# Fitting a helical minibinder to the sigma factor SigV

A tryptophan, flanked by leucines and a phenylalanine, marks the hydrophobic part of this binding site, while another part is rich in lysine and arginine. The site belongs to SigV, an RNA polymerase sigma subunit from Bacillales. The binder had 69 residues in three helices.

Target sequence: MEQMQIEKIIDEHGEHLIRLAYFYVRNRETAKDIVQEVFITLYEKADYEERGKLRAYLTTLTANRCKDHLRSWSFRNLHFNKDWMEQIHIQRDPLILQEEKADIAIAILKLPIKYREIILYYYYEECTMKEIAQLLGISENTVKTRMTKARKLLKKELQSDYWEVLSIE

Starting binder: MTEEEAERELLETIERLQEEILAKPEPSEQEEENFRMLISLAFLSPLYDDEFERLYDRFAEAYFARRAR

Predicted complex (target, then binder):
């Protein structure tokens, strides 16, 4: 892949992928490192030619690397470091804490990852239910069931009508 | 330690933490955040998915009921 081509892709996808990664790992520097690795992987991939699916590919690769990071972190810490529970905090990130949307972002971070990622794919990455099913390797019916529960949980976390900004009705 | 044994230990840890939280009328914000993080990590593996979901539902029911008062 040519240098100019990857630079255009980074310009188009860098911010939304860092935001996506942040919602998984809750750490801006870790999110940036993961997304950098994603773009290095893409740059080294000589045979990528499906431009209409690039966003979905990058989203999937980013999410999977975030989950690998979280699995590796939890195994190392669950058995050996009692203080790690005190290190678990919802970080207030200036990029996410725009005044009008900070409460929504905080509420999303309170959801279990299983439901949180459904919200992120649909509302922030603008994926269809079919695309989410393909990205996650689950049936569309499972996506719809998780979405229904995710929206219900998110509404309860917000305690307001502001969740209509995320509604698809 | 096998992956199954590790996930079983995680399940038992989450069960124990949940019982401590449910015994309190007003658990601390840190205790709730710890539980949310642990249960989120449990959902990264398909092992014991049903058990983890039931544990989360029990926590969420109590948490939201308390906030409604």
């Amino acid at each position: 892949m040519e240098q100019m081509q990857i630079e255009k892709i980074i310009d188009e996808h860098g911010e939304h992928l860092i935001r996506l990664a942040y919602f998984y790992v809750r750490n801006r520097e870790t999110a940036k490192d993961i997304v950098q690795e994603v773009f290095i992987t893409l740059y080294e991939k000589a045979d990528y030619e499906e431009r209409g699916k690039l966003r979905a590919y990058l989203t999937t690769l980013t999410a999977n690397r975030c989950k690998d990071h979280l699995r590796s972190w939890s195994f190392r810490n669950l058995h050996f470091n009692k203080d790690w529970m005190e290190q678990i905090h919802i970080q207030r990130d200036p990029l996410i804490l725009q005044e009008e949307k900070a409460d929504i972002a905080i509420a999303i971070l309170k959801l279990p990852i299983k439901y949180r990622e459904i919200i992120l794919y649909y509302y922030y990455e603008e994926c269809t239910m079919k695309e989410i099913a393909q990205l996650l390797g689950i049936s569309e019916n499972t996506v719809k069931t998780r979405m229904t529960k995710a929206r219900k949980l998110l509404k309860k976390e917000l305690q307001s009508d502001y969740w209509e900004v995320l509604s698809i009705e | 330690m096998t992956e199954e044994e590790a996930e079983r230990e995680l399940l038992e840890t989450i069960e124990r933490l949940q019982e401590e939280i449910l015994a309190k009328p007003e658990p601390s914000e840190q205790e709730e955040e710890n539980f949310r993080m642990l249960i989120s990590l449990a959902f990264l593996s398909p092992l014991y998915d049903d058990e983890f979901e039931r544990l989360y539902d029990r926590f969420a029911e109590a948490y939201f009921a308390r906030r409604a008062r």

Each variant was made from the best binder so far, called the working design, and replaced it only by ranking better. All structures and binding effects here were computed, and only experiments could confirm them.

## Variant 1

Changing glutamate 33 to leucine, in the binder's second helix, had a strongly negative predicted effect. The glutamate had only grazed the target's Ile88, His89 and Ile90, yet with leucine the binder could not be placed reliably. Such light contacts do not explain so large a setback.

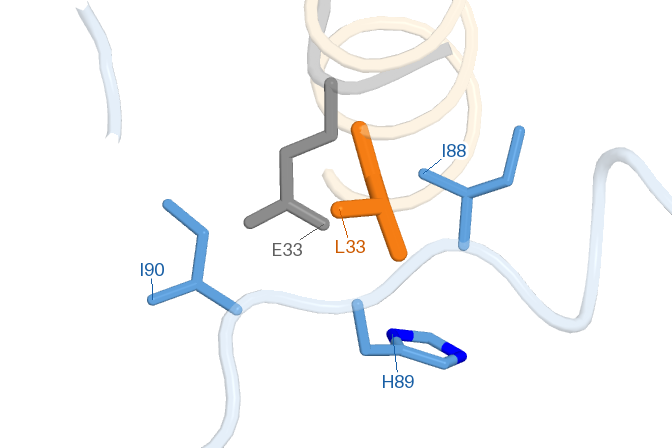
Glutamate 33 (gray) to leucine (orange), overlaid on the earlier pose beside target Ile88, His89 and Ile90 (blue). Each close-up shows one of several predicted models, with close polar atoms joined by dashes; the description keeps to bonds found in a majority of the models.

## Variant 2

Serine 40 to aspartate, in the same helix, ranked better and entered the working design. Like serine, aspartate rested against target Ile113 and hydrogen-bonded to its backbone, but it added salt bridges to target Arg26 and Arg116. Pairing a carboxylate with two arginines probably outweighed the few contacts lost elsewhere.

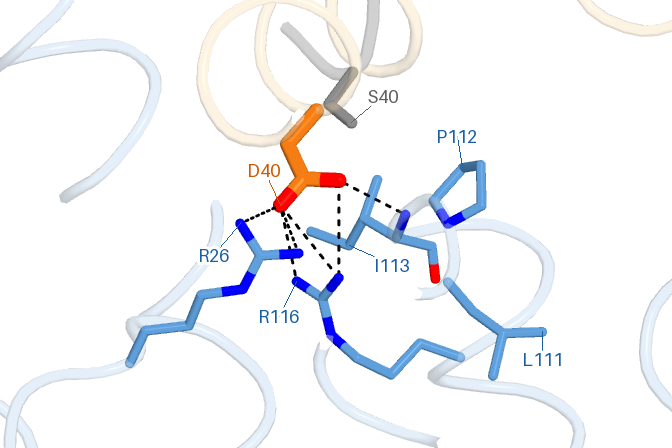
Serine 40 to aspartate, with target Arg26, Ile113 and Arg116.

## Variant 3

Glutamate 29 to leucine, early in the second helix, left the ranking about level and was not kept. Glutamate had no lasting partner on the target, whereas leucine leaned on target Arg92. An added contact need not bring an advantage.

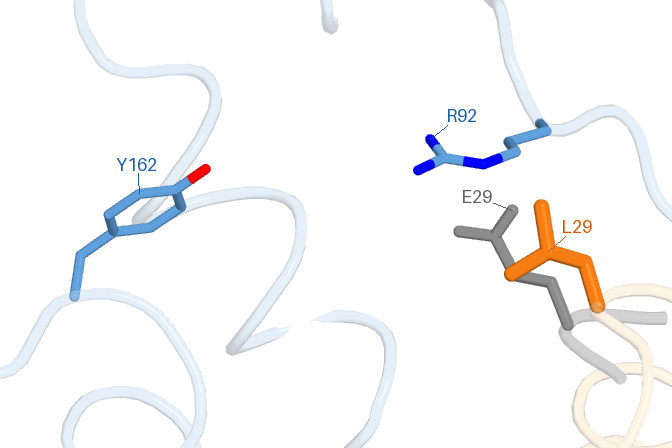
Glutamate 29 to leucine, with target Arg92 and Tyr162.

## Variant 4

In the third helix, tyrosine 56 to arginine ranked far worse. The tyrosine had lain against target Pro112, and the variant had no dependable binding position. Aromatic rings pack well on proline, and a flexible cation was probably a poor replacement on this basic surface.

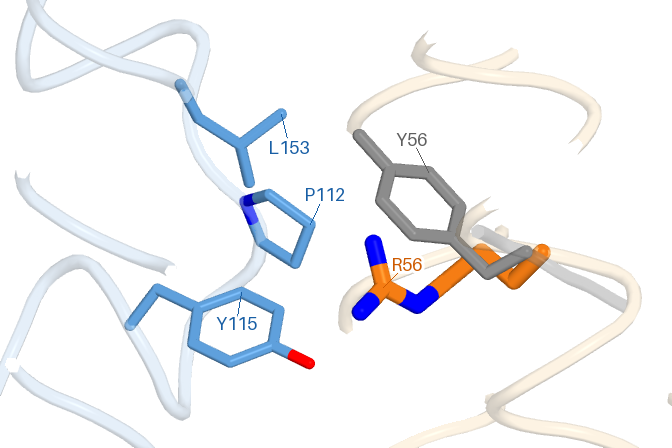
Tyrosine 56 to arginine, overlaid on the earlier pose with target Pro112, Tyr115 and Leu153.

## Variant 5

Arginine 36 to leucine and phenylalanine 64 to alanine together had a negative predicted effect. In the second helix, leucine preserved the packing against target Lys110. In the third, phenylalanine had covered target Lys156 and Glu157, while alanine scarcely reached Lys156. Losing the ring may have mattered, though either substitution could have been responsible.

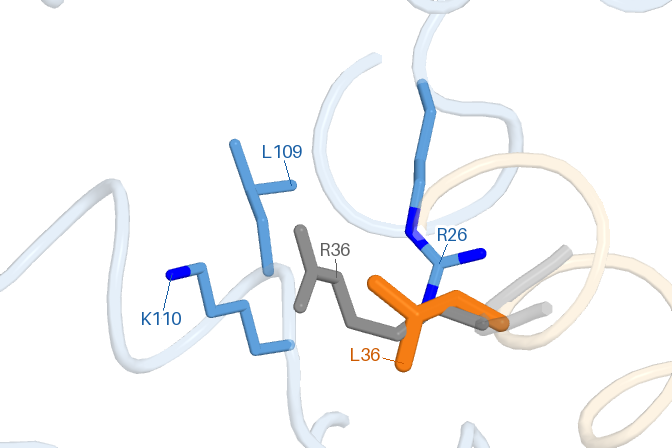
Arginine 36 to leucine, with target Arg26, Leu109 and Lys110.

## Variant 6

Arginine 67 to threonine, near the binder's C terminus, was roughly neutral and was set aside. Arginine had hydrogen-bonded to target Ser160 but sat near the positive charge of target Lys110. Threonine made no persistent contact, so losing an attraction may have offset losing a repulsion.

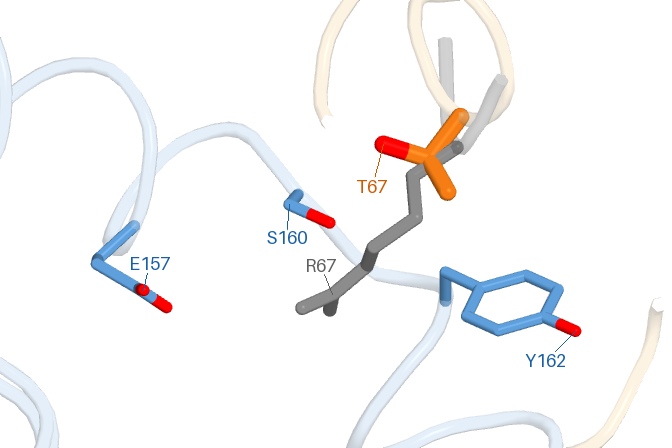
Arginine 67 to threonine, with target Glu157, Ser160 and Tyr162.

## Variant 7

For glutamate 15 to arginine with phenylalanine 43 to valine, the predicted effect was positive, and both were carried forward. Position 15, in the first helix, had no steady target partner before or after. In the second helix, phenylalanine had touched target Pro112, Lys114 and Tyr115, whereas the smaller valine sat against Ile113 and Lys114. Binder Glu7 also gained a salt bridge to target Arg71, and binder Leu10 reached target Ser74. This comparison alone could not divide the credit.

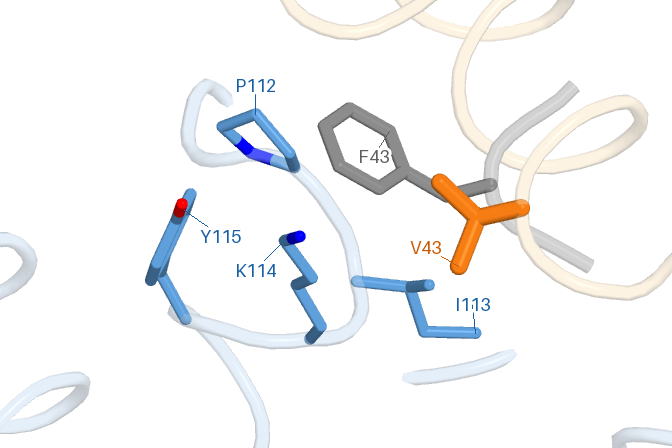
Phenylalanine 43 to valine, with target Pro112, Ile113, Lys114 and Tyr115.

## Variant 8

Arginine 36 to glycine ranked far worse. In the working design, this arginine packed against target Lys110, hydrogen-bonded to its backbone and formed a salt bridge with target Glu157. Glycine merely brushed target Arg26, and the binder shifted. Besides removing the side chain, glycine may have loosened the helix.

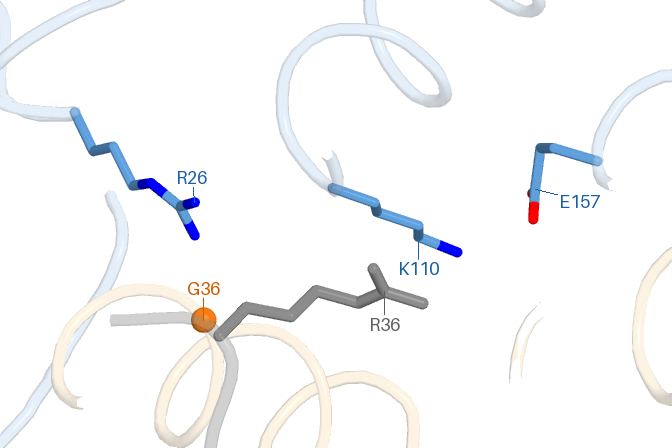
Arginine 36 to glycine, with target Arg26, Lys110 and Glu157.

## Variant 9

Reversing a charge, glutamate 33 to lysine, had a negative predicted effect. By now the glutamate lay against target Ile90 and formed a salt bridge with target Arg92. Lysine lost the bridge and hardly met Ile90, suggesting that this target loop prefers an acidic neighbour.

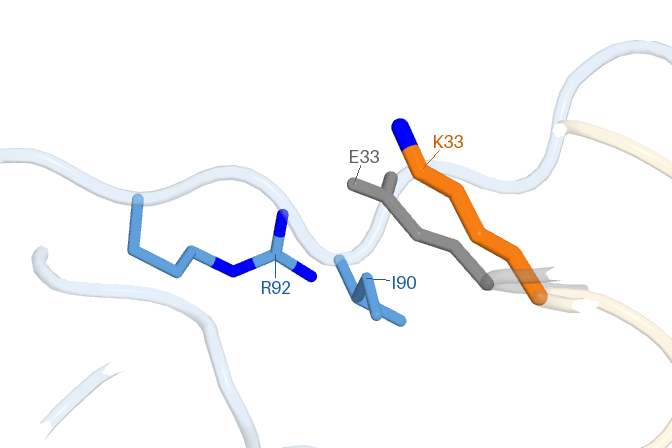
Glutamate 33 to lysine, with target Ile90 and Arg92.

## Variant 10

Shortening the side chain, glutamate 33 to aspartate, ranked better and gave the next working design. Aspartate gave up the bridge to target Arg92 but stayed against target Ile90 and hydrogen-bonded to its backbone. Binder Asn34 gained a bond to the backbone of target Met85, although binder Arg36 lost its hydrogen bond and salt bridge. The shorter acid may have fitted the target's main chain more closely.

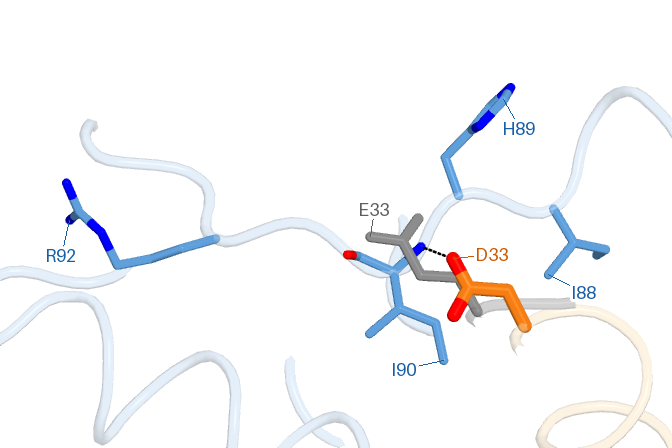
Glutamate 33 to aspartate, with target Ile88, His89, Ile90 and Arg92.

## Variant 11

Aspartate 33 to phenylalanine, combined with methionine 37 to tyrosine, ranked worse. Phenylalanine spread over target Arg26, Ile88 and Ile90 but lost the backbone hydrogen bond. One helical turn away, tyrosine kept methionine's contacts with target Trp73 and Ile88 and added Leu70. The broader packing apparently did not repay the lost polar bonds, though neither substitution was tested alone.

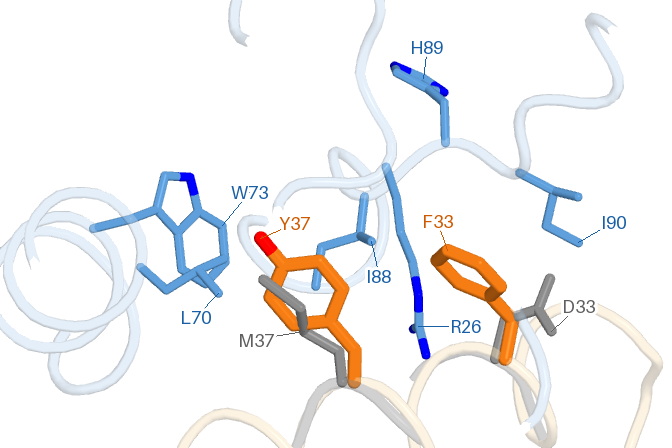
Aspartate 33 to phenylalanine and methionine 37 to tyrosine, with target Arg26, Trp73, Ile88 and Ile90.

## Variant 12

The predicted effect of aspartate 40 to asparagine with tyrosine 63 to lysine was strongly negative. Asparagine retained the bond to the backbone of target Ile113 but, being neutral, lost both arginine salt bridges. In the third helix, tyrosine had hydrogen-bonded to target Lys110 and Glu157; lysine paired with Glu157 but brought a like charge near Lys110. Losing the acid was a plausible cause, and the lysine may have contributed.

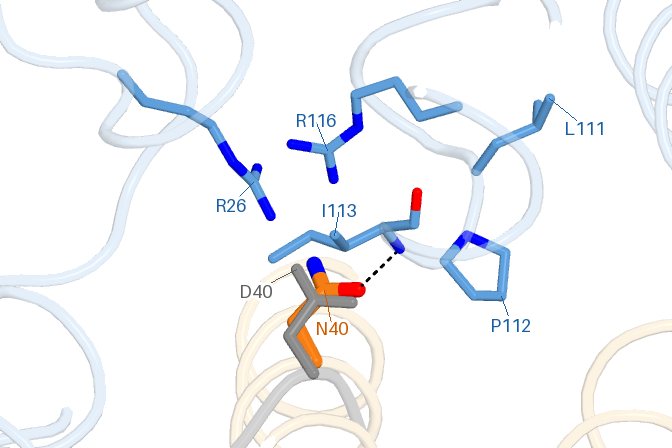
Aspartate 40 to asparagine, with target Arg26, Ile113 and Arg116.

## Variant 13

Returning arginine 15 to glutamate ranked worse, showing that the arginine helped in its own right. Neither residue held a contact with the target, so the effect was presumably indirect, perhaps through overall charge or the seating of the first helix. In keeping with that, binder Glu7 lost its bridge to target Arg71, and binder Leu10 left target Ser74 and Phe75.

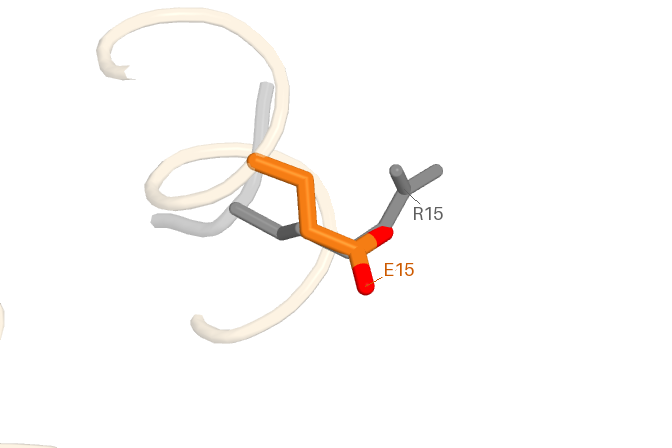
Arginine 15 to glutamate, with the old binder overlaid on the new pose and no target residue near enough to draw.

## Variant 14

Alanine 6 to tryptophan with tyrosine 56 to phenylalanine had a negative predicted effect. In the first helix, alanine had just skimmed target Phe75; tryptophan engaged Ser74, Phe75 and Phe80 and bonded to the backbone of target Leu78. Binder Leu10, however, lost its packing on target Ser74, Phe75 and Leu78, as though displaced. Phenylalanine 56 kept tyrosine's contacts with target Pro112 and Leu153, though a cost from the missing hydroxyl could not be excluded.

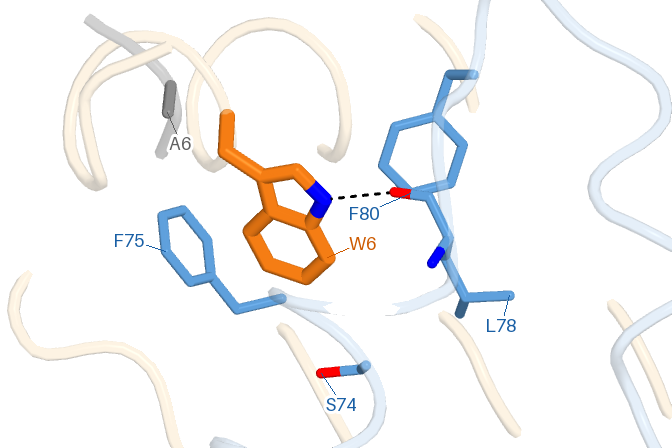
Alanine 6 to tryptophan, with target Ser74, Phe75, Leu78 and Phe80.

## Variant 15

Aspartate 33 to tryptophan plus arginine 67 to leucine ranked far worse. Tryptophan reached widely, from target Ile88 and Ile90 to Leu109 and Lys110, but lacked aspartate's backbone bond. Leucine gave up the salt bridge and hydrogen bond that arginine by then made with target Glu157. Either loss of polar contacts could have contributed.

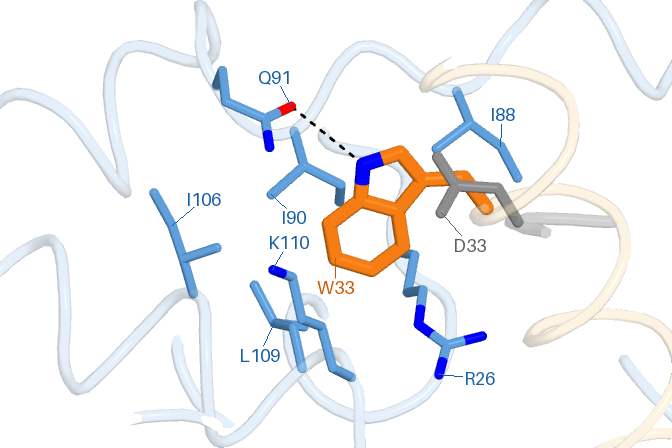
Aspartate 33 to tryptophan, with target Arg26, Ile88, Ile90, Leu109 and Lys110.

## Variant 16

Arginine 67 to lysine made no appreciable difference, so arginine stayed. Lysine kept the packing and salt bridge with target Glu157 without the bond to its backbone, which suggests that this bond counted for little.

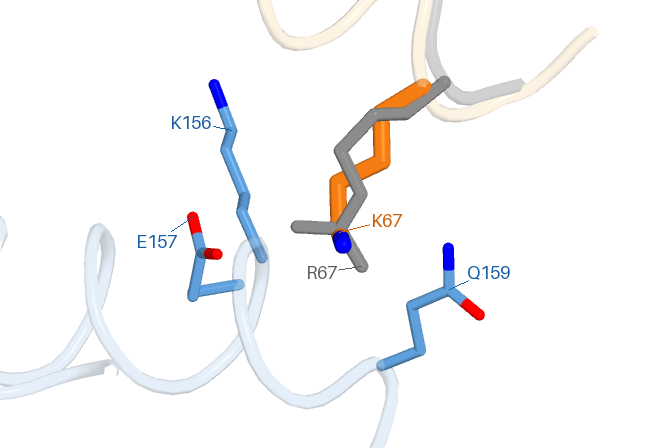
Arginine 67 to lysine, with target Lys156, Glu157 and Gln159.

## Variant 17

Pairing aspartate 40 to alanine with leucine 41 to phenylalanine had a strongly negative predicted effect. No trustworthy complex emerged, so the new contacts were unknown. Aspartate had bridged target Arg26 and Arg116, while leucine had nestled among target Leu70, Trp73, Ser74 and Leu78. Lost charge, crowding by the ring, or both may have disrupted the centre of the interface.

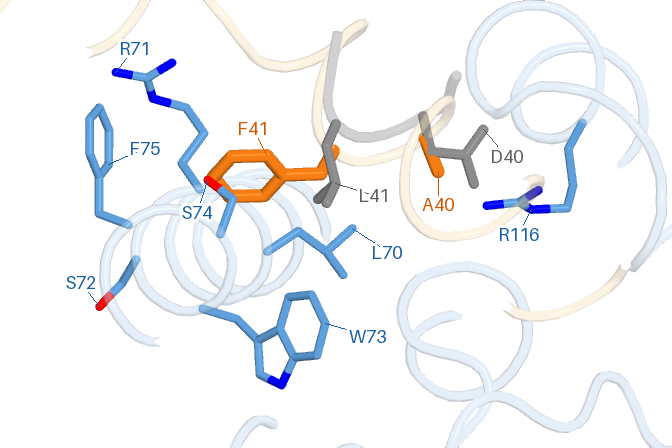
Aspartate 40 to alanine and leucine 41 to phenylalanine, overlaid on the earlier pose with target Leu70, Trp73, Ser74 and Arg116.

## Variant 18

Valine 43 to phenylalanine with serine 45 to aspartate ranked worse. The restored ring exchanged valine's contact with target Ile113 for Pro112. In the following binder loop, serine had lightly touched target Arg71, but aspartate found no stable partner. Binder Glu7 and Leu10 also lost contacts, and the cost could not be assigned to one substitution.

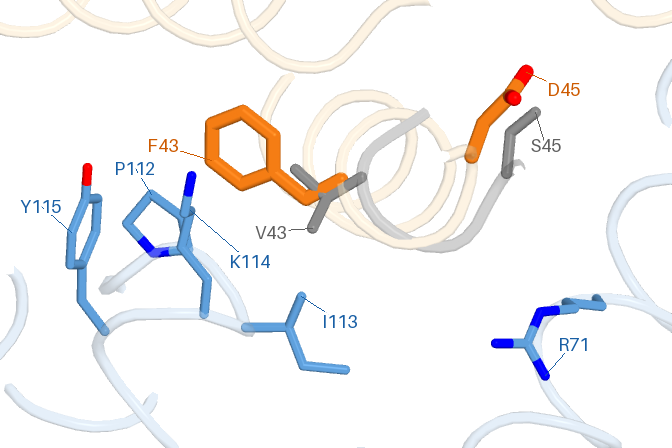
Valine 43 to phenylalanine and serine 45 to aspartate, with target Arg71, Pro112, Ile113 and Lys114.

## Variant 19

At the end of the second helix, leucine 44 to tryptophan ranked far worse. Leucine had fitted among target Lys67, Leu70, Arg71 and Ile113, with its backbone bonded to Arg71. Tryptophan reached target Tyr24 but lost Arg71, and the binder moved. The indole was probably too bulky for this space.

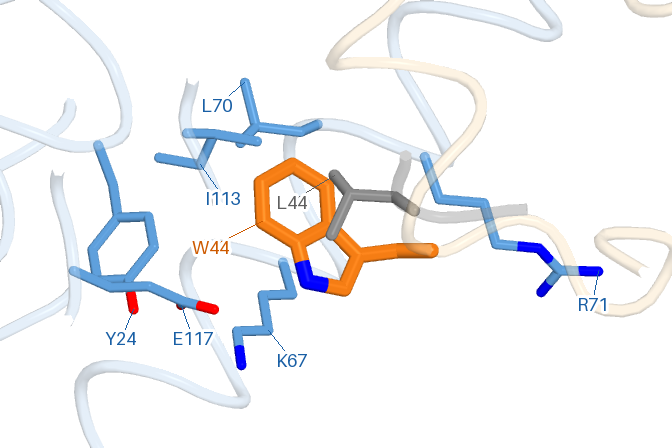
Leucine 44 to tryptophan, with target Tyr24, Lys67, Leu70, Arg71 and Ile113.

## The resulting design and what the target favors

Variant 10 was the best overall and ranked far better than the start. It carried glutamate 15 to arginine, glutamate 33 to aspartate, serine 40 to aspartate and phenylalanine 43 to valine.

Final binder: MTEEEAERELLETIRRLQEEILAKPEPSEQEEDNFRMLIDLAVLSPLYDDEFERLYDRFAEAYFARRAR

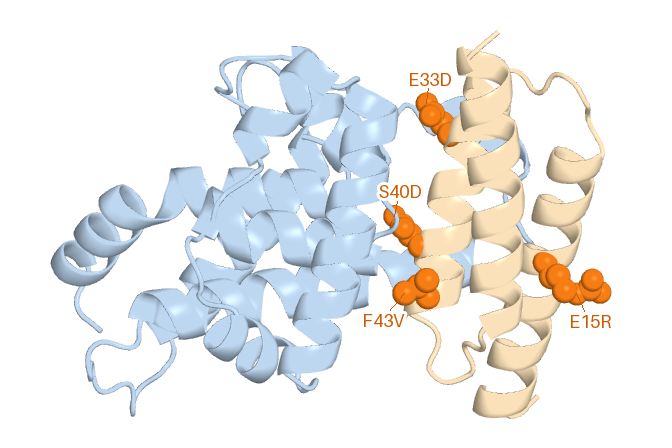
The final complex, with the target pale blue, the binder pale orange and the changed side chains as orange spheres.

The predictions favor an interface centred on the binder's second helix, with two short acids: Asp40 facing target Arg26 and Arg116, and Asp33 meeting the backbone of target Ile90. Beside them, moderately sized hydrophobic residues, Met37, Leu41 and Leu44, cover the surface around target Leu70 and Trp73. Arginine is the preferred residue tested at binder position 36, while valine at 43 has support only from paired substitutions.

On the flanking helices, the predictions favor an aromatic ring at binder position 56 against target Pro112, and arginine over glutamate at 15, despite its lack of direct contact. Binder Glu7 and Leu10 hold the target's Arg71 to Leu78 stretch, and binder Tyr63 and Phe64 meet target Glu157. Positions 29 and 67 appear tolerant.

The computed rankings argue against losing either short acid, placing glycine at 36 or arginine at 56, and introducing large rings along the central helix. Touching more of this target was a poorer guide to predicted binding than matching its charge, backbone and available space.